# Substitutions in a minibinder against an NlpC/P60 domain-containing protein

The target was an NlpC/P60 domain-containing protein from Pseudomonadota.

Target sequence: MKNSGQARAARRALLGLLGTSILAACSTLPPPSAGWPEAGSAPDADDGPQGRVPDELAREASFLALSLVDTPYRYGGNTPQGGFDCSGLIVYVYRRAAGLALPRTVAQLAQVGLAVPPSAVRSGDLVLFDTRGRYSHAGIYVGGGRFVHAPSSGGTVRLDGVRARYWAERFSGVRRV

Starting binder sequence: LNNFTLEEKMERILRREIKIAEKVIKFFENGEDDRALDLFEIALDHVKILEKIFKKKEKELLQ

This is the structural model for those sequences.
């Protein structure tokens, strides 16, 4: 916990302002922390659910994905030379970094490993979206509220924010392999 | 699961760092400063974490 006098004062002021209970209820009784971790919060929390892939190899997979930013999108693609579609990028990085064979389609990826709440997301986790139907798009979470993905024809592998309106409205789950 | 040696893992990380640096420079040169900084910041966080992991493994091997 930060030892900031400003942070402690703000918390005491919130508790003391019971007259704003409706807004305080919205701010003091939020839904269970189903939202994404705050920027700069512990991206290295190692006490969460364990997948089959060691945490260090999942981090290597996400780092490999970062190195592939700007690679062209190609429908059906799964190599740096030929380009990537969204699930092809995921399959490639996990095979190269971890030696793990993942299924080729987003619908299949939605069933691998463990379901993880967004509040427990970690680098290397798969983030799933409903762009053209259920479980139709996927990327790799890389920390800081960002994921790497191959978006669509005409695009390149890129970073996007999980909190951006387009992606937040279509979010459908997190899988840890 | 892959069982790369420590040296092989460090070499792979270095190659990826170089590729990321090239993209960051390209984005700056193209005036895409926000993309460049975003990529650099995320990549730097990963490098720091991976360095800690590899330093710990190196120390264990030198026992």
């Amino acid at each position: 916990m930060k030892n900031s006098g400003q942070a402690r004062a703000a918390r005491r002021a919130l508790l003391g302002l019971l007259g704003t209970s409706i807004l305080a209820a919205c701010s003091t009784l939020p839904p269970p922390s189903a939202g994404w971790p705050e920027a700069g919060s512990a991206p290295d929390a190692d006490d969460g659910p364990q997948g089959r892939v060691p945490d260090e190899l999942a981090r290597e997979a996400s780092f490999l994905a970062l190195s592939l930013v700007d690679t062209p999108y190609r429908y059906g693609g799964n190599t740096p030379q030929g380009g990537f579609d969204c699930s092809g990028l995921i399959v490639y990085v996990y095979r190269r970094a971890a030696g793990l064979a993942l299924p080729r389609t987003v619908a299949q990826l939605a069933q691998v490993g463990l379901a993880v709440p967004p509040s427990a997301v970690r680098s290397g986790d798969l983030v799933l979206f409903d762009t053209r139907g259920r479980y139709s798009h996927a990327g790799i979470y890389v920390g800081g509220g960002r994921f790497v993905h191959a978006p669509s024809s005409g695009g390149t592998v890129r970073l996007d924010g999980v909190r951006a309106r387009y992606w937040a409205e279509r979010f459908s789950g997190v899988r840890r392999v | 699961l892959n069982n790369f040696t420590l040296e092989e893992k460090m070499e792979r990380i270095l190659r990826r760092e170089i590729k990321i640096a090239e993209k960051v420079i390209k984005f700056f040169e193209n005036g895409e400063d926000d993309r460049a900084l975003d990529l650099f910041e995320i990549a730097l966080d990963h490098v720091k974490i991976l360095e800690k992991i590899f330093k710990k493994k190196e120390k264990e091997l030198l026992q």

All structures and binding changes described here were predicted by computation, not measured in an experiment.

## 1. p.Asp38Ala

The calculation strongly disfavored p.Asp38Ala relative to the starting design. Asp38, in the binder's second helix, had formed a salt bridge with target Arg146 and rested against both that residue and Leu159. With alanine, the binder could no longer be placed reliably. Alanine lacks both the charge and the reach of aspartate, so this variant alone could not show which mattered.

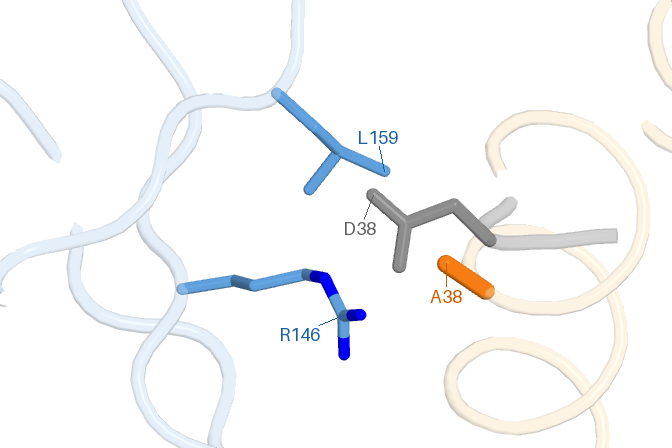
The p.Asp38Ala substitution beside target Arg146 and Leu159, with the old side chain in gray, the new one in orange and target residues in blue. The close-ups each come from a single predicted structure, whose polar contacts are dashed; the text counts only contacts that most of the models share.

## 2. p.Arg35Leu

For p.Arg35Leu, also in the second helix, the predicted effect was strongly negative. Binder Arg35 had only grazed target Asp70 and Thr156, yet the leucine variant had no dependable binding arrangement. Losing a positive charge near the acidic Asp70 may have contributed, but such light contacts did not explain so large an effect.

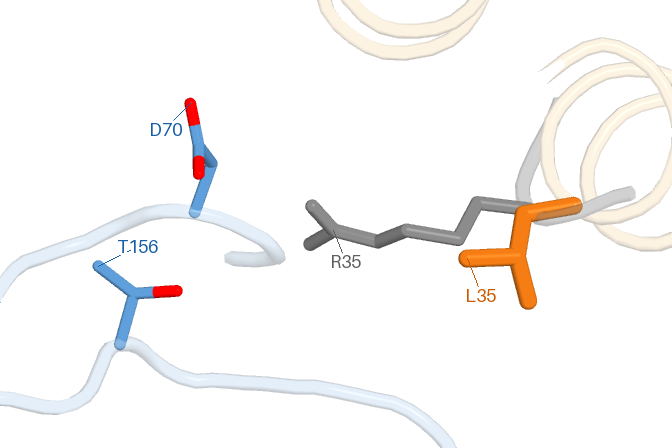
The p.Arg35Leu variant laid onto the earlier design's pose, with target Asp70 and Thr156.

## 3. p.Ile49His

The second-helix substitution p.Ile49His was predicted to be very harmful. Histidine lay against target Arg59, as isoleucine had, but the binder shifted. Its Lys23 gained a hydrogen bond to the backbone of target Val69, while its His46 lost hydrogen bonds to target Ser62 and Ser123 and its Asn2 lost a backbone hydrogen bond with target Ala98. The polar ring may have fitted less well along the arginine, displacing contacts elsewhere.

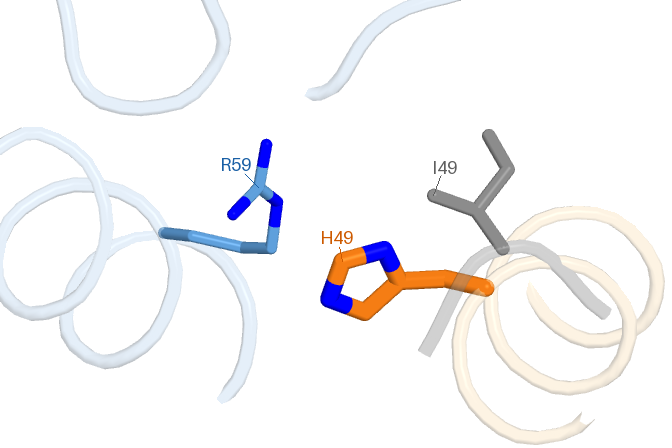
The p.Ile49His site and target Arg59, with the old binder laid onto the new pose.

## 4. p.Lys57Ser

Further along that helix, p.Lys57Ser was heavily disfavored by the calculation. Binder Lys57 had made a salt bridge with target Glu56, whereas the short, neutral serine found no lasting partner. The binder moved, and its Asn2 lost a hydrogen bond to the backbone of target Arg96. A new salt bridge from binder Arg12 to target Glu60 apparently did not compensate.

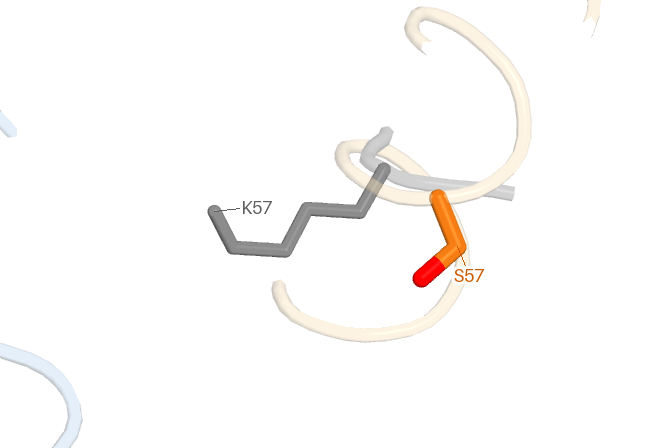
The p.Lys57Ser site, with the old binder laid onto the new pose and no target residue near enough to draw.

## 5. p.Ala43Leu

The predicted effect of p.Ala43Leu was large and negative, leaving the starting design as the running best. Ala43, in the binder's second helix, had lightly brushed target Phe63 and Leu66. Although leucine matched these neighbors in hydrophobicity, the variant gave no trustworthy complex. There was probably too little room for a larger side chain.

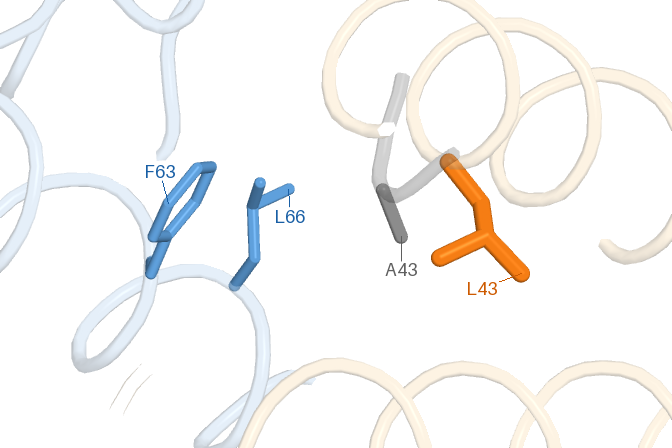
The p.Ala43Leu substitution next to target Phe63 and Leu66.

## 6. p.Arg16Tyr

In the first helix, p.Arg16Tyr was predicted to be helpful, and this variant became the running best. Tyrosine lay against the same target residues as arginine: Phe63, Leu64 and Ser67. An aromatic ring plausibly suited this largely nonpolar patch better than a charged group did. Packing also appeared elsewhere, with binder Leu1, Lys9 and Lys57 meeting target Val53, Glu60 and Glu56, respectively. Tyr16 was carried forward.

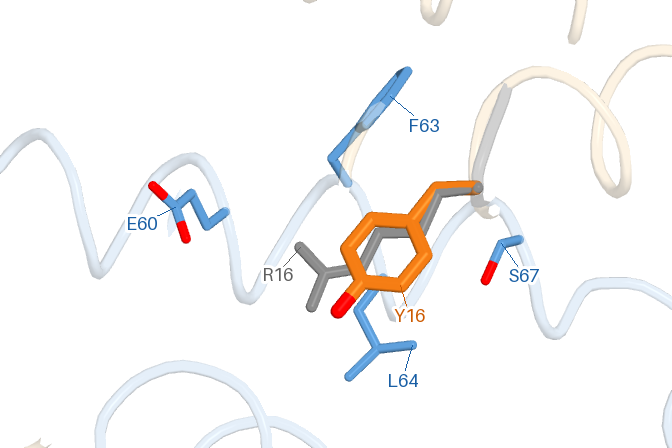
The p.Arg16Tyr site with target Glu60, Phe63, Leu64 and Ser67, the old binder laid onto the new pose.

## 7. p.Leu1Met

Against the new running best, p.Leu1Met had a negative predicted effect. Leu1, in the binder's N-terminal loop, had nestled against target Val53 and Leu100, but methionine held no steady contact. The pose changed, and neighboring Asn2 lost both its packing and its backbone hydrogen bond with target Ala98. Hydrophobicity alone seemed insufficient here, and leucine's branched shape may have helped to seat the loop.

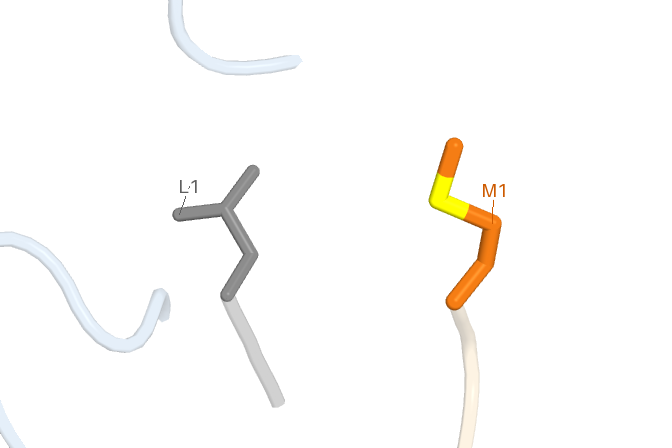
The p.Leu1Met site, with the old binder laid onto the new pose and no target residue within drawing range.

## 8. p.Ile42Phe

The calculation strongly disfavored p.Ile42Phe in the second helix. Binder Ile42 had sat against target Leu66, Val142 and Arg146. Phenylalanine kept these neighbors and also reached Gly143, but binder His46 lost its hydrogen bond to target Ser123. Touching more of the target did not mean a better fit, perhaps because the ring disturbed the interface one helical turn away.

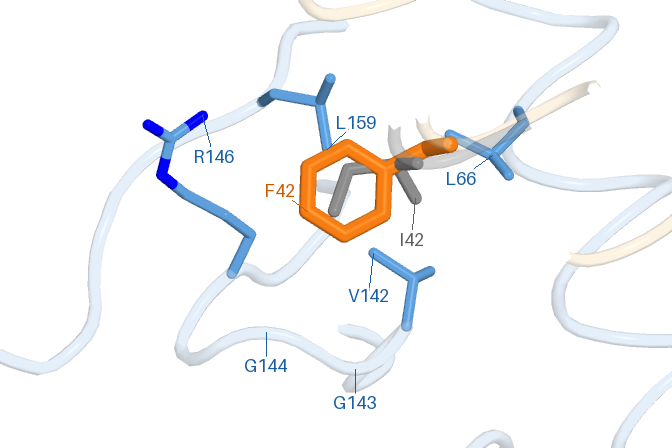
The p.Ile42Phe substitution among target Leu66, Val142, Gly143, Gly144, Arg146 and Leu159.

## 9. p.Asn2Pro

The loop substitution p.Asn2Pro was predicted to be harmful. Binder Asn2 had touched target Ala98 and shared a backbone hydrogen bond with it. Proline preserved the touch but not the bond, consistent with its restricted geometry and lack of an amide hydrogen. Binder Leu1 also parted from target Val53, suggesting a less well seated loop.

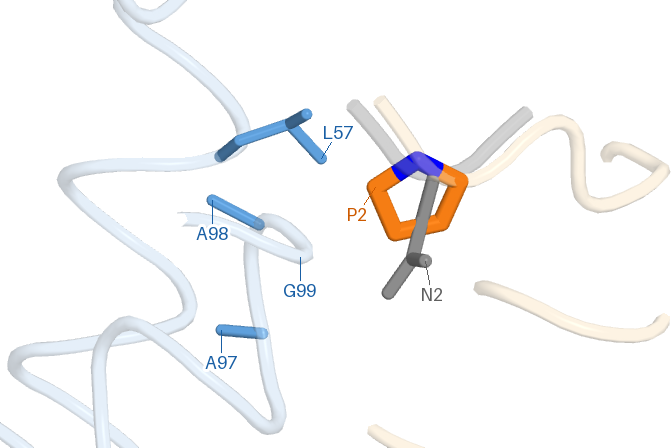
The p.Asn2Pro site with target Leu57, Ala97, Ala98 and Gly99, the old binder laid onto the new pose.

## 10. p.Glu17Ala

In the first helix, p.Glu17Ala was predicted to be harmless, but it offered no gain and was not kept. Alanine still touched target Phe63, as glutamate had, suggesting that the carboxylate contributed little. Some contacts changed elsewhere without an evident net cost, including loss of the hydrogen bond from binder His46 to target Ser62.

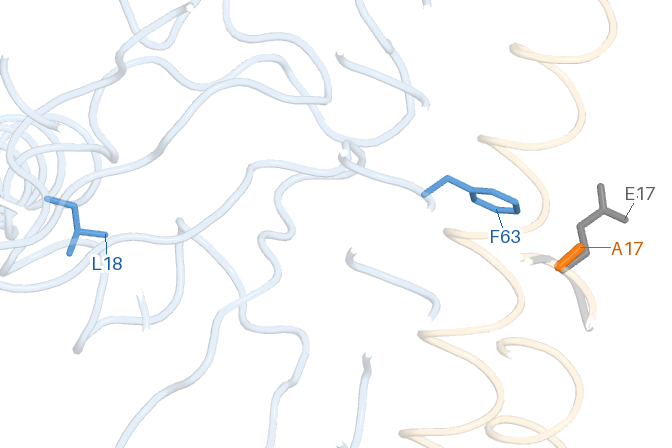
The p.Glu17Ala substitution with target Leu18 and Phe63.

## 11. p.Ile42Trp

A strongly negative predicted effect followed from p.Ile42Trp. Where isoleucine had fitted against target Leu66, Val142 and Arg146, tryptophan left the binder without a convincing placement. Together with the phenylalanine result, this suggested a site that accepted a compact aliphatic side chain but was too tight for these aromatic rings.

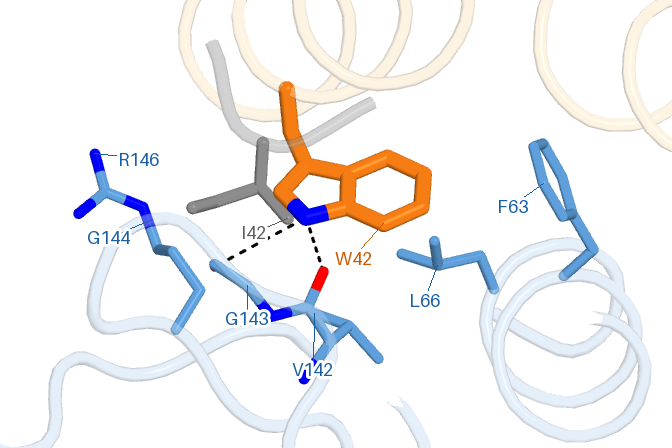
The p.Ile42Trp substitution amid target Phe63, Leu66, Val142, Gly143, Gly144 and Arg146.

## 12. p.Asp38Leu

The calculation neither favored nor disfavored p.Asp38Leu, so the running best retained Asp38. Leucine gave up the salt bridge with target Arg146 but leaned on that residue and on Leu159. The charge therefore seemed dispensable if the side chain was large enough to supply packing instead. That would account for the poor result with alanine, although alanine was tested before Tyr16 was introduced.

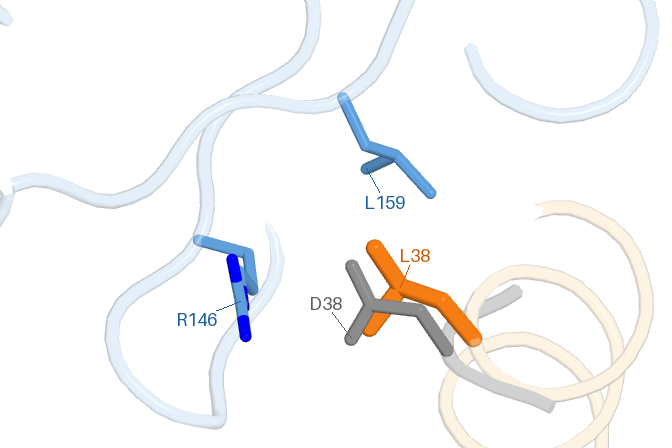
The p.Asp38Leu substitution facing target Arg146 and Leu159.

## 13. p.His46Tyr

In the second helix, p.His46Tyr was predicted to be very harmful. Binder His46 had hydrogen-bonded to target Ser62 and Ser123 while lying against Phe63, Leu66 and Val142. Tyrosine retained all but the Val142 contact, and binder Leu39 lost touch with target Leu66. The longer side chain may have kept the hydrogen bonds at the expense of nearby packing, though the contact changes looked modest for such a penalty.

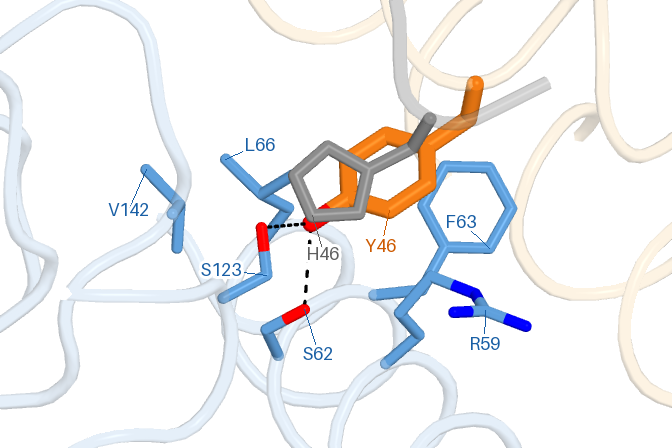
The p.His46Tyr substitution with target Arg59, Ser62, Phe63, Leu66, Ser123 and Val142.

## 14. p.Leu1Glu

At the N-terminus, p.Leu1Glu was disfavored by the calculation. Glutamate kept none of leucine's contacts with target Val53 and Leu100, the binder shifted, and its Asn2 let go of target Ala98. A carboxylate is a poor partner for nonpolar residues, but the similar behavior of methionine pointed to the loss of leucine's fit as the shared cause.

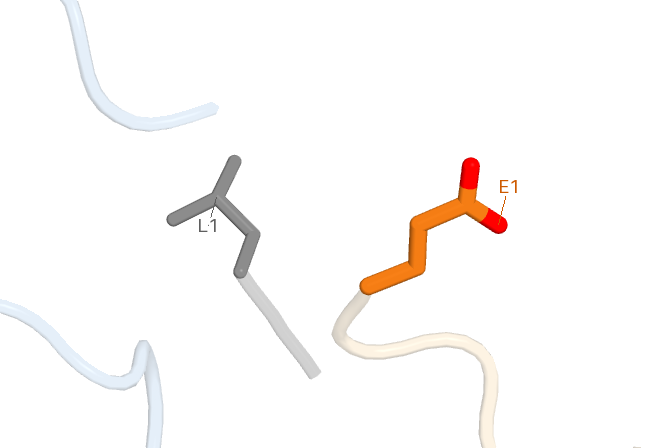
The p.Leu1Glu site, with the old binder laid onto the new pose and no target residue close enough to show.

## 15. p.His46Trp

The predicted effect of p.His46Trp was strongly negative. Tryptophan rested on target Arg59 and Phe63 but lost histidine's hydrogen bonds to Ser62 and Ser123 and its packing with Leu66 and Val142. New salt bridges from binder Arg12 and Glu41 to target Glu60 and Arg146, respectively, did not rescue it. Since tyrosine fared badly even with the hydrogen bonds intact, excess size was the likelier common problem.

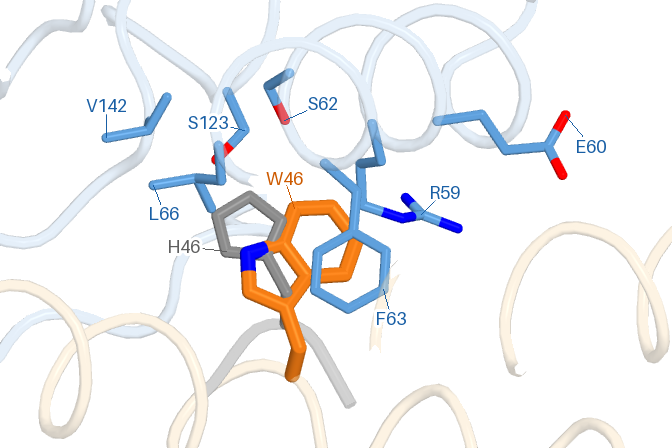
The p.His46Trp substitution surrounded by target Arg59, Glu60, Ser62, Phe63, Leu66, Ser123 and Val142.

## 16. p.Glu41Tyr

The second-helix substitution p.Glu41Tyr had a roughly neutral predicted effect and was not adopted. Binder Glu41 had only skimmed target Cys26, and tyrosine formed no persistent contact. The pose moved and binder Leu1 slipped off target Val53, but position 41 itself appeared to contribute little with either side chain.

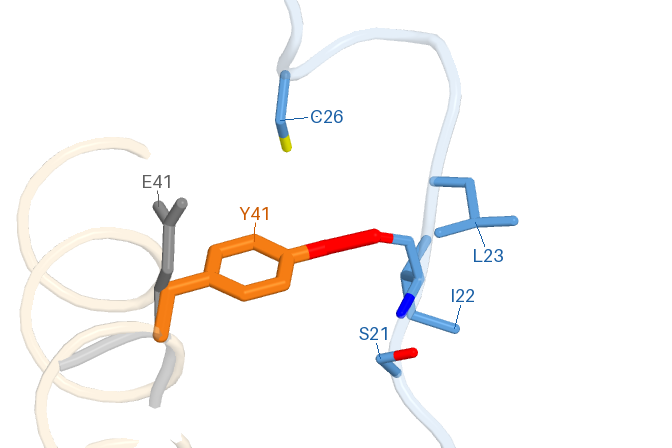
The p.Glu41Tyr substitution near target Ser21, Ile22, Leu23 and Cys26.

## 17. p.Ile20Tyr

In the first helix, p.Ile20Tyr was heavily disfavored by the calculation. Binder Ile20 had been tucked against target Phe63, Leu66 and Ser67, and with tyrosine no reliable complex emerged. The residue type that helped at position 16 was probably too bulky one turn further along, or left its hydroxyl in nonpolar surroundings.

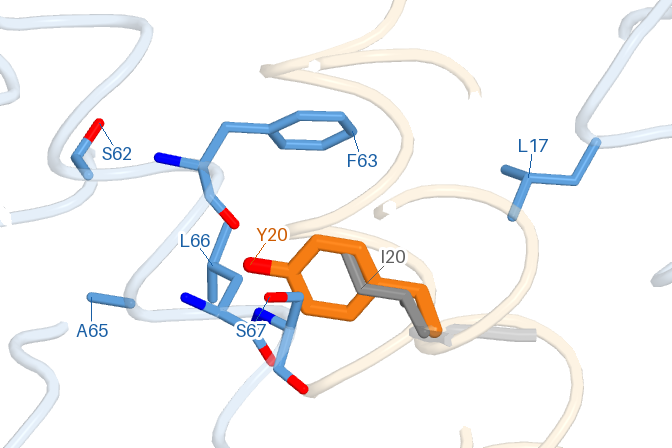
The p.Ile20Tyr variant laid onto the earlier design's pose, with target Leu17, Ser62, Phe63, Ala65, Leu66 and Ser67.

## 18. p.Leu50Phe

For p.Leu50Phe in the second helix, the predicted effect was positive, making this variant the running best. Leucine had contacted only target Phe63, whereas phenylalanine also reached Arg59 and Glu60. Its broad ring plausibly covered the hydrocarbon portions of those charged side chains. The pose adjusted, bringing binder Ile13 against target Glu60 and binder Val24 and Phe40 against target Ile22, while binder Lys9 and Lys57 lost some packing. Part of the benefit may have come from this repositioning.

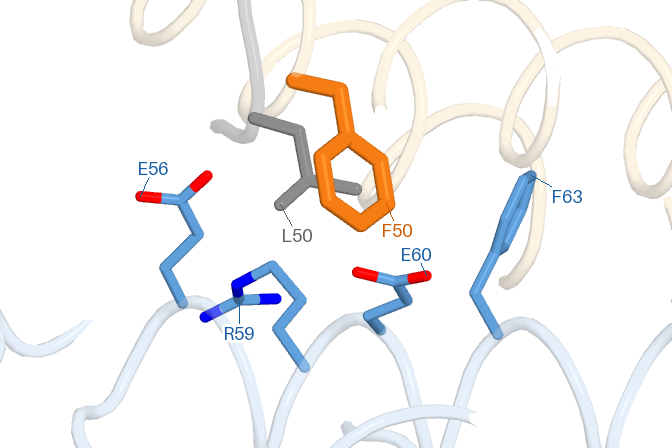
The p.Leu50Phe substitution with target Glu56, Arg59, Glu60 and Phe63.

## The overall best design

The best design combined p.Arg16Tyr and p.Leu50Phe, and the calculation strongly favored it over the start, with a confidently modelled interface.

Final binder sequence: LNNFTLEEKMERILRYEIKIAEKVIKFFENGEDDRALDLFEIALDHVKIFEKIFKKKEKELLQ

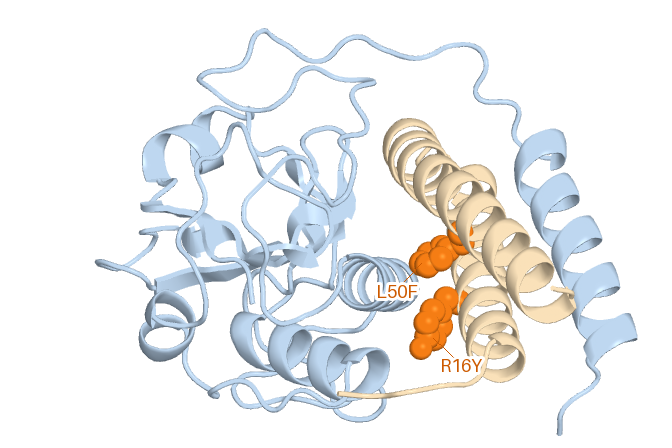
The whole final complex, with the target in pale blue, the binder in pale orange and the side chains from p.Arg16Tyr and p.Leu50Phe as orange spheres.

## What this target wants from a binder

The predictions favored a largely hydrophobic face over target Phe63 and Leu66, with aromatic rings at binder positions 16 and 50. Elsewhere on that face they preferred the original Ile20, Ile42, Ala43 and Ile49, along with His46, whose small polar ring combined packing with hydrogen bonds to target Ser62 and Ser123.

Around this core, they favored binder Leu1 and a backbone able to hydrogen-bond at position 2, plus the positive charges of Lys57 near target Glu56 and Arg35 near target Asp70. Binder position 38 accepted either aspartate or leucine against target Arg146, while positions 17 and 41 tolerated the substitutions tried.

The changes to avoid, by these predictions, were extra bulk at binder positions 20, 42, 43 and 46, histidine at 49, trimming position 38 to alanine, removing the charge at 35 or 57, and unseating the N-terminal loop.